The target is a ribbon-helix-helix domain-containing protein from Alphaproteobacteria.

Target sequence: MGTSLKSHNVVVNGHRTSMRLEPEMWEALRDISLRENLSINQLCSLVNKVRDRSSLTSAVRVFALAYFRSVAANLDEPAPGHHSMTTPQPLDAALGLTRQQIVAERPQRPV

Starting binder sequence: SREERLRRLAREYLGSTYPDALDRIRYILRRAGVRNPARLAERFLAAFLDLEPGDEDDWEQFFAVVGSPAPGDFPPD

Modelled complex:
């Protein structure tokens, strides 16, 4: 909001669309892209599949924070190869958190 | 109003876990090995606190991510 947003074209579901994010958010996506060996297009497509009511840009921001949160959580695991089923890989955890927020909002609220 | 409620919830939730939302986000990013954690944390916070009315799902997703227990905050029990 204080810095001008940068617009880049991404391919989501086989269609080119434009996303506007701050340069630092694009750098974060590029960082995730390198760590996961996925293109930014592939990351945005994965986020798009799990989002529902959020705009793609908002869902991508939540995803990026959730991703780095999960990376930080995995640093406290005592041993690779012996970790519990409750500590998934960072990409899967971030996508799960994005999906879980949507599901938790709708079916679990009493009237 | 809805906007006031969302802003109050953001402050309440982050204040109850950490005294400063910026510090919590920066800590997460530094632990994750992000190259410029202070600058990126500012952008995350600004983007979520400046969301327009009608973005309530984004605010709730923000709370879910930032308010989740850190690994040291979650008891193993």
């Amino acid at each position: 909001m204080g810095t001008s947003l940068k617009s880049h074209n991404v391919v989501v579901n086989g269609h080119r669309t434009s996303m506007r994010l701050e340069p630092e958010m694009w750098e974060a996506l590029r960082d995730i892209s390198l760590r996961e060996n996925l293109s930014i297009n592939q990351l945005c497509s994965l986020v798009n599949k799990v989002r529902d009511r959020s705009s793609l840009t908002s869902a991508v921001r939540v995803f990026a924070l959730a991703y780095f949160r999960s990376v930080a959580a995995n640093l406290d695991e005592p041993a690779p190869g012996h970790h519990s089923m409750t500590t998934p890989q960072p990409l899967d955890a971030a996508l799960g958190l994005t999906r879980q927020q949507i599901v938790a909002e709708r079916p679990q609220r009493p009237v | 109003s809805r906007e006031e409620r969302l802003r109050r919830l953001a402050r309440e939730y982050l204040g109850s876990t950490y005294p400063d939302a910026l510090d919590r986000i920066r800590y997460i990013l530094r632990r994750a090995g992000v190259r410029n954690p202070a600058r990126l944390a500012e952008r995350f916070l600004a983007a979520f606190l400046d969301l327009e009315p009608g973005d309530e799902d984004d605010w709730e997703q923000f709370f879910a991510v930032v308010g989740s227990p850190a690994p040291g905050d979650f008891p193993p029990d």

Every structure here, and the effect of every change, is computed rather than measured.

The first mutant carries D58R and V65I, both in the binder's helix 4. D58 hydrogen-bonds to target S54, and V65 rests on target L65 and A66. Once these changes are introduced, the binder is predicted to bind more tightly, and the mutant becomes the parent sequence. The binder shifts its position. R58 keeps the bond to S54, adds bonds to the backbone of target R51 and T98, and lies against A59, V62 and Q100, while I65 extends to target R69. Both larger side chains probably help by reaching more surface, though their shares cannot be separated.

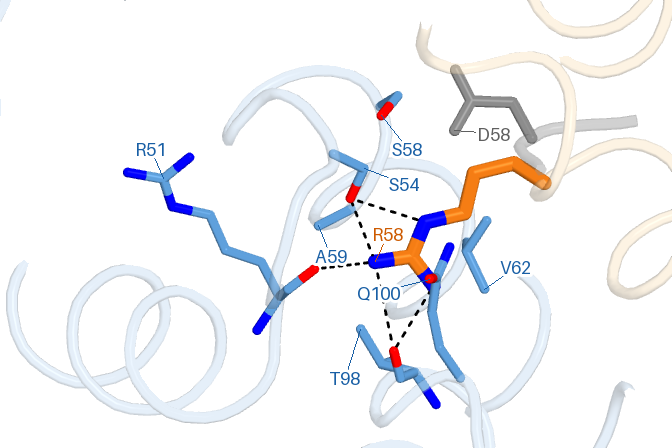
D58R with target R51, S54, V62 and T98; the old side chain is gray, the new one orange and the target's residues blue. The close-ups each come from a single predicted structure, whose polar contacts are dashed; the text follows the consensus of the predictions, so the two can differ.

The next mutant combines L40M and F48D in helix 3. L40 sits against target E24, M25 and A28, and F48 against target R61 and V62. Following these changes, the binder is expected to hold the target less tightly, so the parent sequence stays. M40 touches target E27 and A28, and D48 makes no lasting contact. A short, charged aspartate probably cannot replace a ring lying on valine and the stem of an arginine, although L40M may contribute too.

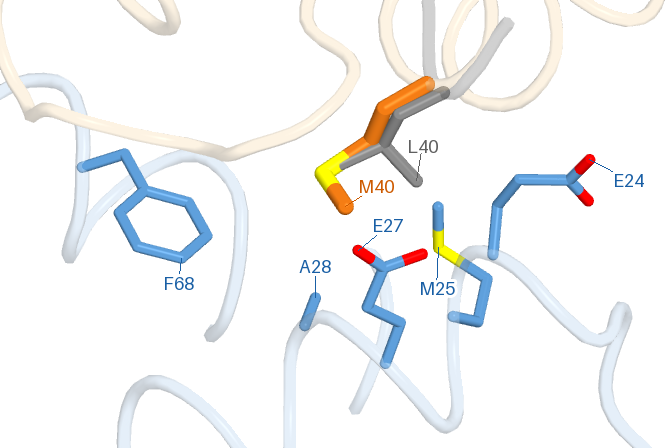
L40M with target E24, M25, E27 and A28.

F44T is paired with R58P. In helix 3, F44 covers target M25, A64 and L65, while R58 bonds to target R51, S54 and T98. Our model estimates that the pair greatly diminishes binding, and it is dropped. The binder moves, T44 reaches only target L65, and P58 loses steady contact. Threonine is small for this hydrophobic patch, and proline has no hydrogen bonds to donate and can distort a helix, so both are plausible causes.

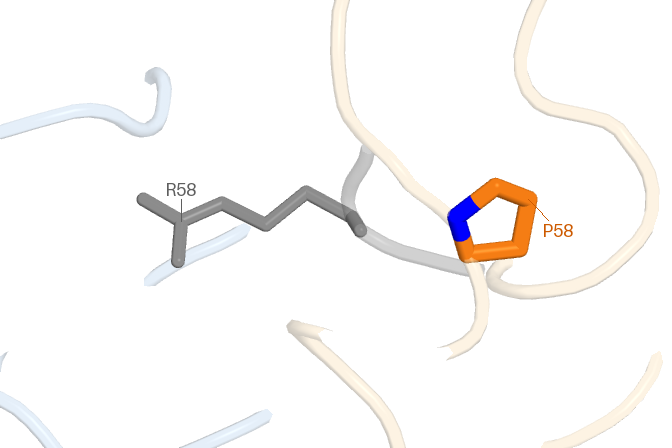
R58P, with the old binder laid onto the new pose and no target residue near enough to draw.

Another mutant carries A32M and L40R. A32, in helix 2, nestles against target F68 and V71 and bonds through its backbone to target R35; L40 lies over target E24, M25 and A28. These changes likely make the binder far looser than the parent sequence, which is retained. The model cannot place this mutant with confidence, so its contacts are unknown. Methionine may crowd the space that alanine fits, or arginine may bring charge into a partly hydrophobic site.

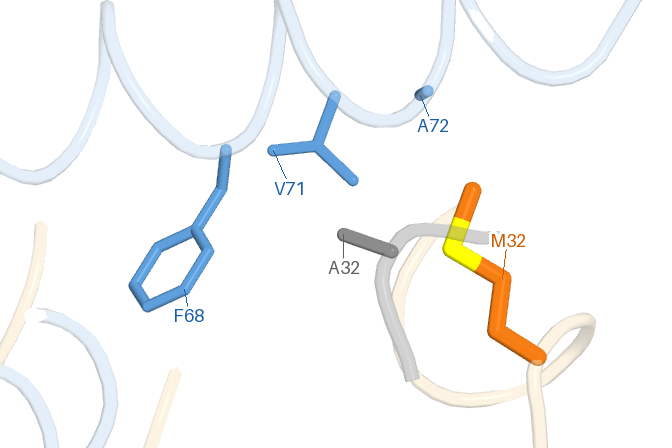
A32M with target F68, V71 and A72, the mutant laid onto the earlier design's pose.

R43A comes with R58P. R43, in helix 3, forms a salt bridge with target E24 and touches T3 and E22, and R58 bonds to the target around S54 and T98. Under these changes, predicted affinity goes down, and neither is kept. A43 still touches target E22 and E24 but cannot form the salt bridge, and P58 meets target S54, V62 and Q101 without hydrogen bonding. The drop is smaller than when R58P accompanies F44T, suggesting that F44 matters more than R43.

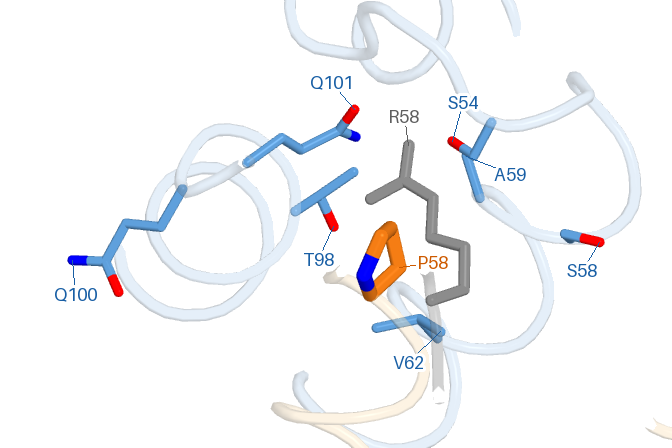
R58P with target S54, V62, T98 and Q101.

F62A shortens a helix 4 residue that leans on target L65. Once it is introduced, the binder becomes weaker in the prediction, and the parent sequence stands. A62 has no steady target contact, and binder I28, R31 and F48 lose their contacts with target F68, L75 and R61, respectively. The ring may therefore brace the binder's helices as well as touch the target.

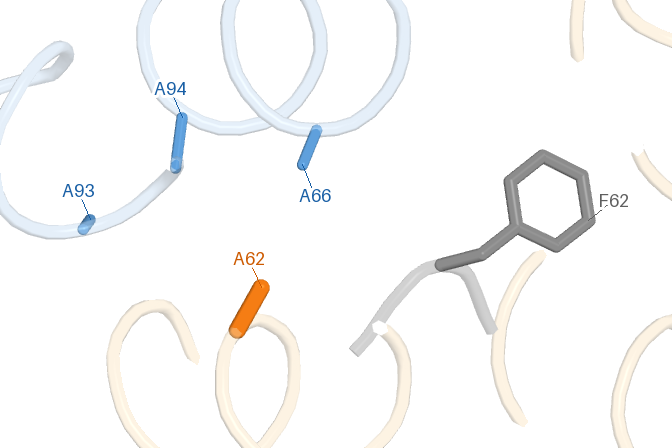
F62A with target A66, A93 and A94, the old binder laid onto the new pose.

F44S and R58A replace the ring over target M25, A64 and L65 and the arginine that reaches target R51, S54 and T98. Following these changes, the binder is predicted to bind less tightly, and both are discarded. S44 touches only target L65, and A58 has just a backbone hydrogen bond with target S54. Lost packing and lost polar contacts probably both count.

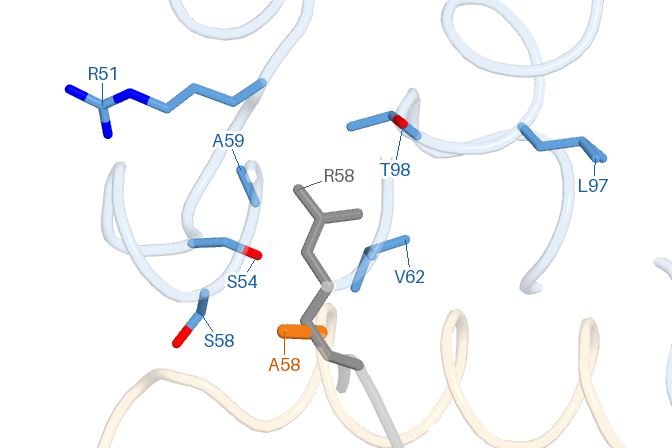
R58A with target R51, S54, V62 and T98.

The next changes are E12R and Q61A. E12, in helix 1, has no regular contact with the target. Q61, in helix 4, hydrogen-bonds to the backbone of target L97 and touches Q100 and I102. Our model estimates that the pair reduces binding, so the parent sequence is unchanged. The binder shifts, R12 remains off the interface, and A61 touches only target Q101. Losing the glutamine's bond is the more direct explanation, but the charge reversal at position 12 could also matter.

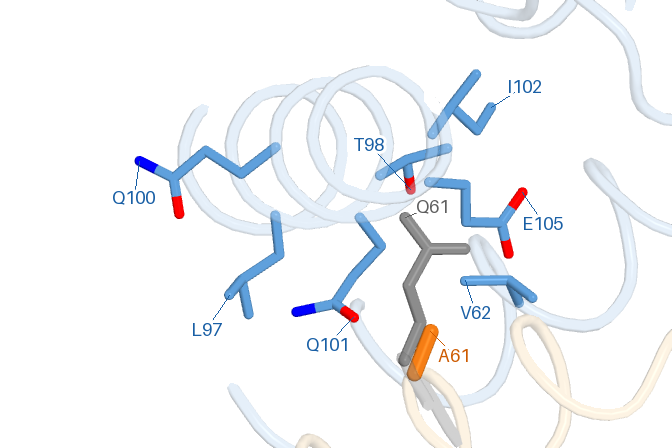
Q61A with target L97, Q100, Q101 and I102.

L40N and F44Y alter neighbors on helix 3, where L40 meets target E24, M25 and A28, and F44 meets target M25, A64 and L65. Together they likely leave the binder neither tighter nor looser, and they are not adopted. N40 touches only target E24, while Y44 stays on M25 and L65, and binder F48 gains contact with target L65. Keeping an aromatic ring at 44 seems to preserve the essential packing, and position 40 appears to tolerate a small polar residue in this setting.

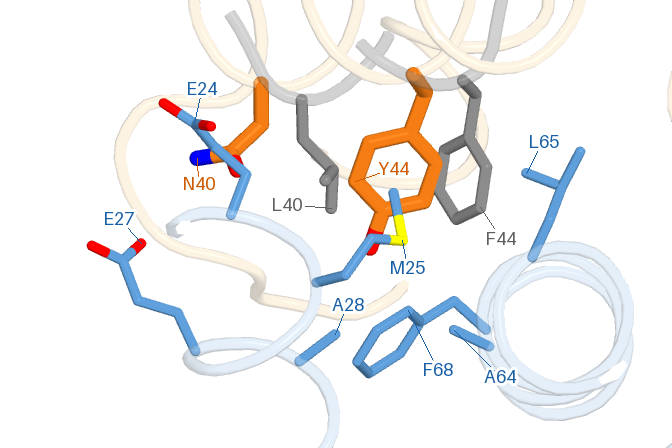
L40N and F44Y with target E24, M25, A28 and L65.

Y13F removes a hydroxyl from a helix 1 residue that has no steady target contact. Under this change, computed affinity falls, so Y13 stays. F13 makes no steady contact either, but binder R31 loses target L75, and binder D55 loses its contacts with target S54 and the S55 backbone. The effect seems indirect, and the contacts do not reveal its cause.

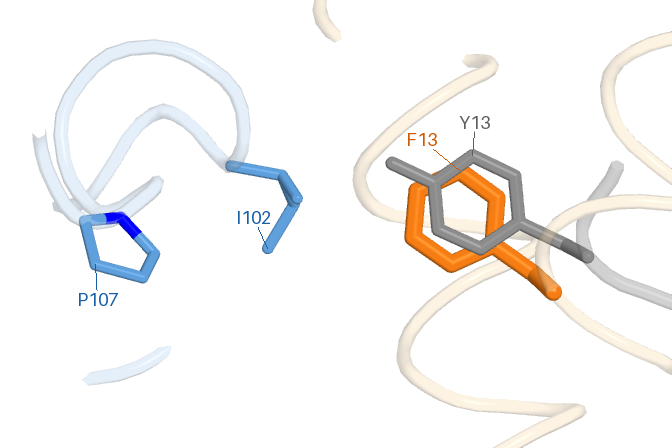
Y13F with target I102 and P107.

A47I is combined with R58H. A47, in helix 3, touches target R61, and R58 bonds to target R51, S54 and T98. Once both are introduced, the modelled binder is weaker, and the mutant is set aside. I47 adds contacts with target E22 and M25, while H58 rests on target S58 and V62 without hydrogen bonds. Histidine probably lacks arginine's reach. Isoleucine may also crowd binder F48, which comes off target R61.

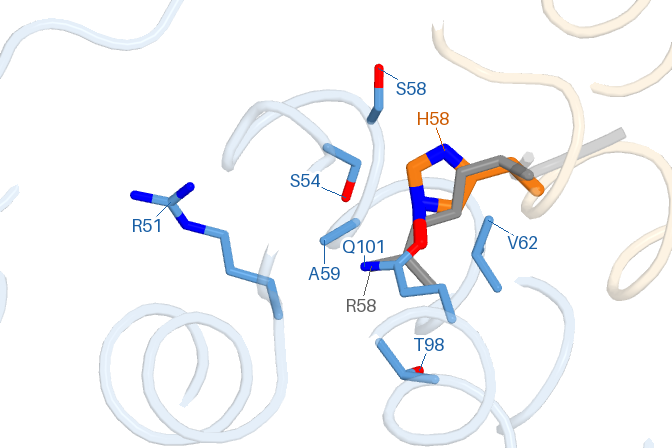
R58H with target R51, S54, S58 and V62.

D55G and I65L both fall in helix 4. D55 hydrogen-bonds to target S55 and S58 and touches S54, and I65 lies on target L65, A66 and R69. Following these changes, the binder is expected to bind less tightly, and the parent sequence remains. G55 makes no steady contact, and binder R58 loses its bonds to target R51 and S54. The leucine packs on target V62, L65 and A66. Removing aspartate may unravel the polar network around the target's serines, though the leucine could share responsibility.

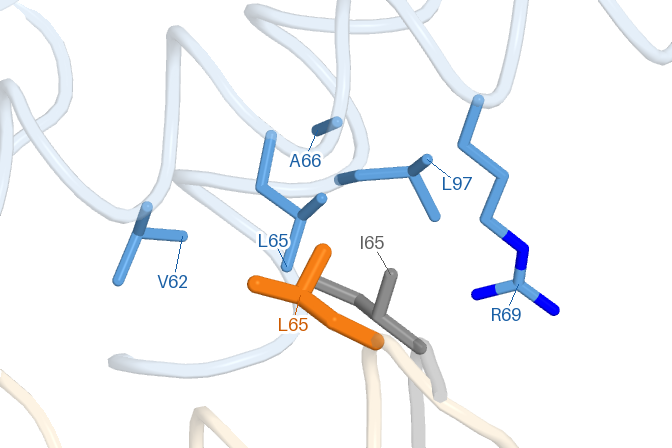
I65L with target V62, L65, A66 and R69.

F44V on its own replaces the ring that covers target M25, A64 and L65. Our model estimates that it sharply diminishes binding, so F44 is kept. V44 only grazes target M25 and L65, and binder F48 and D55 also lose contacts. Hydrophobic character alone seems insufficient: valine, threonine and serine all appear in mutants predicted to be weaker, whereas the tyrosine mutant holds level. The contacts do not explain why the F44S mutant suffers less than this one.

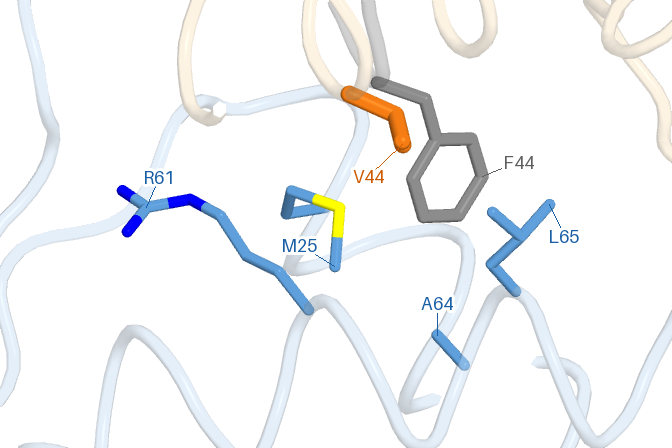
F44V with target M25, R61, A64 and L65.

E12Y and Q61I change the helix 1 glutamate that lies off the interface and the glutamine bonded to the backbone of target L97. They likely make the binder looser than the parent sequence and are not carried forward. Y12 has no steady contact, and I61 packs against target V62 and Q101 without that bond. As with alanine, a nonpolar residue at 61 may be a poor substitute for the amide, but both mutants also alter E12.

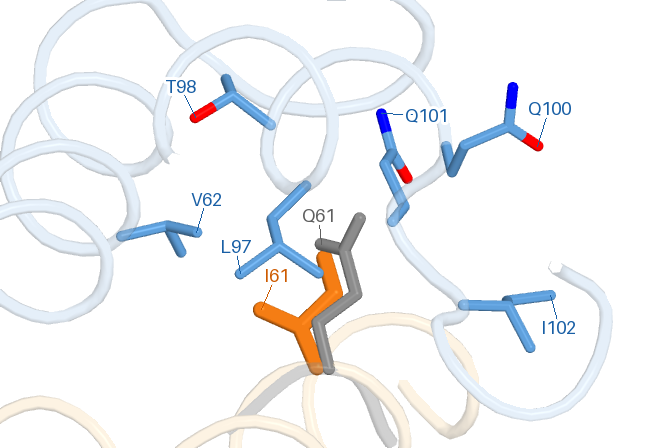
Q61I with target V62, L97, Q100 and Q101.

L29F accompanies R43P. L29, in helix 2, touches target F68, and R43 forms its salt bridge with target E24. Under these changes, predicted affinity declines, and the parent sequence is retained. F29 reaches target L65 as well as F68, but P43 merely touches E24, and binder R39 stops packing against that glutamate. The lost salt bridge and a proline in helix 3 probably outweigh any benefit from the larger ring.

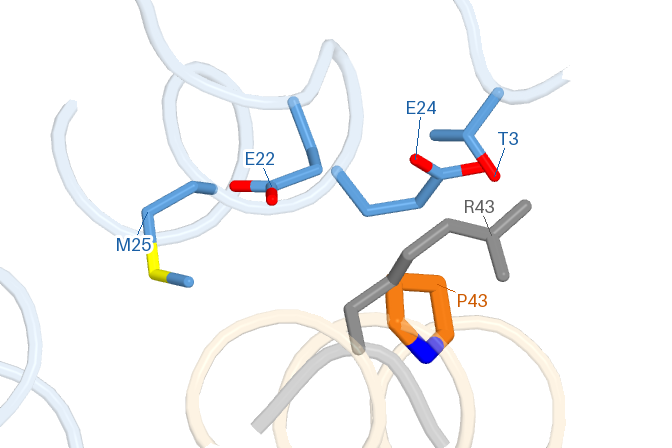
R43P with target T3, E22 and E24.

I65M changes the helix 4 residue lying on target L65, A66 and R69. Once it is introduced, the binder is predicted to be weaker, so isoleucine stays. M65 keeps target A66 and R69 but loses L65, and binder I28 and R31 slip off target F68 and L75. Compact, branched isoleucine seems to fit here better than flexible methionine.

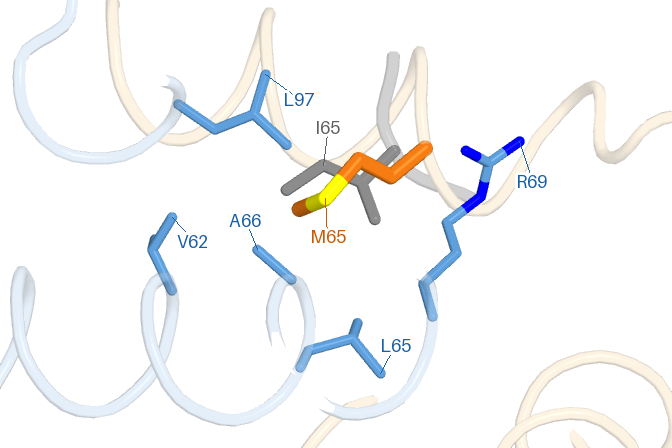
I65M with target L65, A66 and R69.

P69V lies in the loop after helix 4, where the binder's P69 makes a backbone hydrogen bond with target R69. Following this change, the binder is expected to bind more tightly, and the mutant becomes the new parent sequence. V69 packs against target R69, while the backbone bonds to that arginine from binder positions 65 and 69 disappear. Valine may cover the arginine's stem better, or removing proline may let the loop settle; the contacts alone do not decide it.

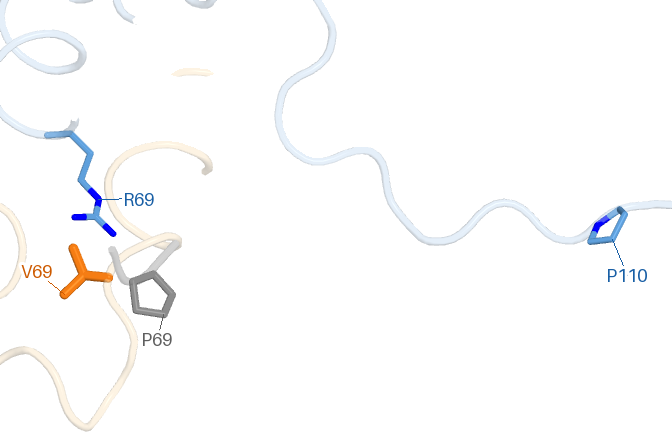
P69V with target R69 and P110.

E3L is paired with F48L. E3, in helix 1, has no lasting target contact, and F48 lies on target R61 and V62. Our model estimates that the pair lowers binding relative to the new parent sequence, and it is dropped. Neither leucine makes steady contact, and binder D55 loses its bond to target S58. Like aspartate, leucine seems too short to do the work of the ring at 48, although neither is tested alone.

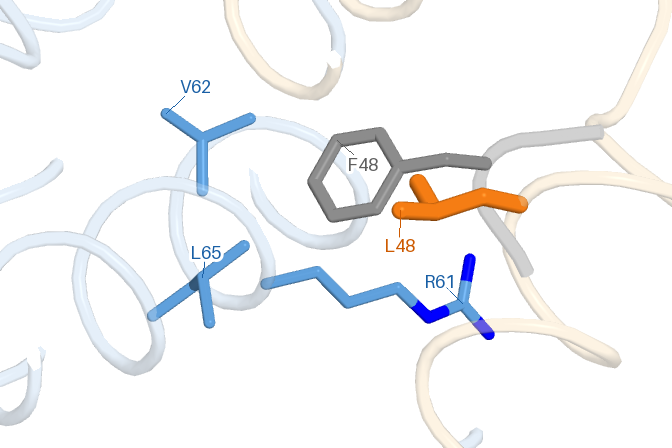
F48L with target R61, V62 and L65.

The best design carries D58R, V65I and P69V. It is predicted to bind far better than the starting binder, and its interface is modelled with confidence.

Final binder sequence: SREERLRRLAREYLGSTYPDALDRIRYILRRAGVRNPARLAERFLAAFLDLEPGDEDRWEQFFAIVGSVAPGDFPPD

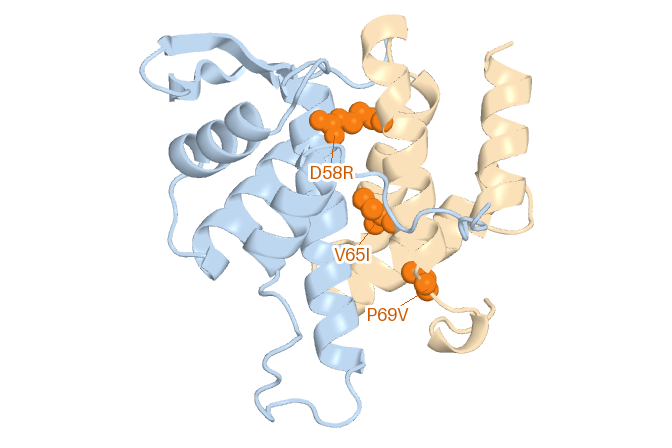
The whole final complex, with the target pale blue, the binder pale orange and the side chains that differ from the start as orange spheres.

The predictions favor a binder that covers the target's hydrophobic helical face and makes polar contacts around its edges. Target M25, R61, V62, A64 and L65 are best served by aromatic rings at binder positions 44 and 62, and probably 48, with 44 especially sensitive to shrinking. Isoleucine at 65 and valine at 69 suit the surface around target A66 and R69, while binder I28, L29, A32 and V34 surround target F68.

At the edges, the favored design has R58 and D55 bonding to the target around S54, Q61 bonding to the backbone of target L97, and R39 and R43 pairing with target E24. The support for these positions is less direct, since it comes from paired changes or from contacts alone. The predictions argue against small residues in place of the rings, methionine at 65, prolines at 43 or 58, and A32M together with L40R. They also favor keeping Y13, even though it makes no steady contact with the target.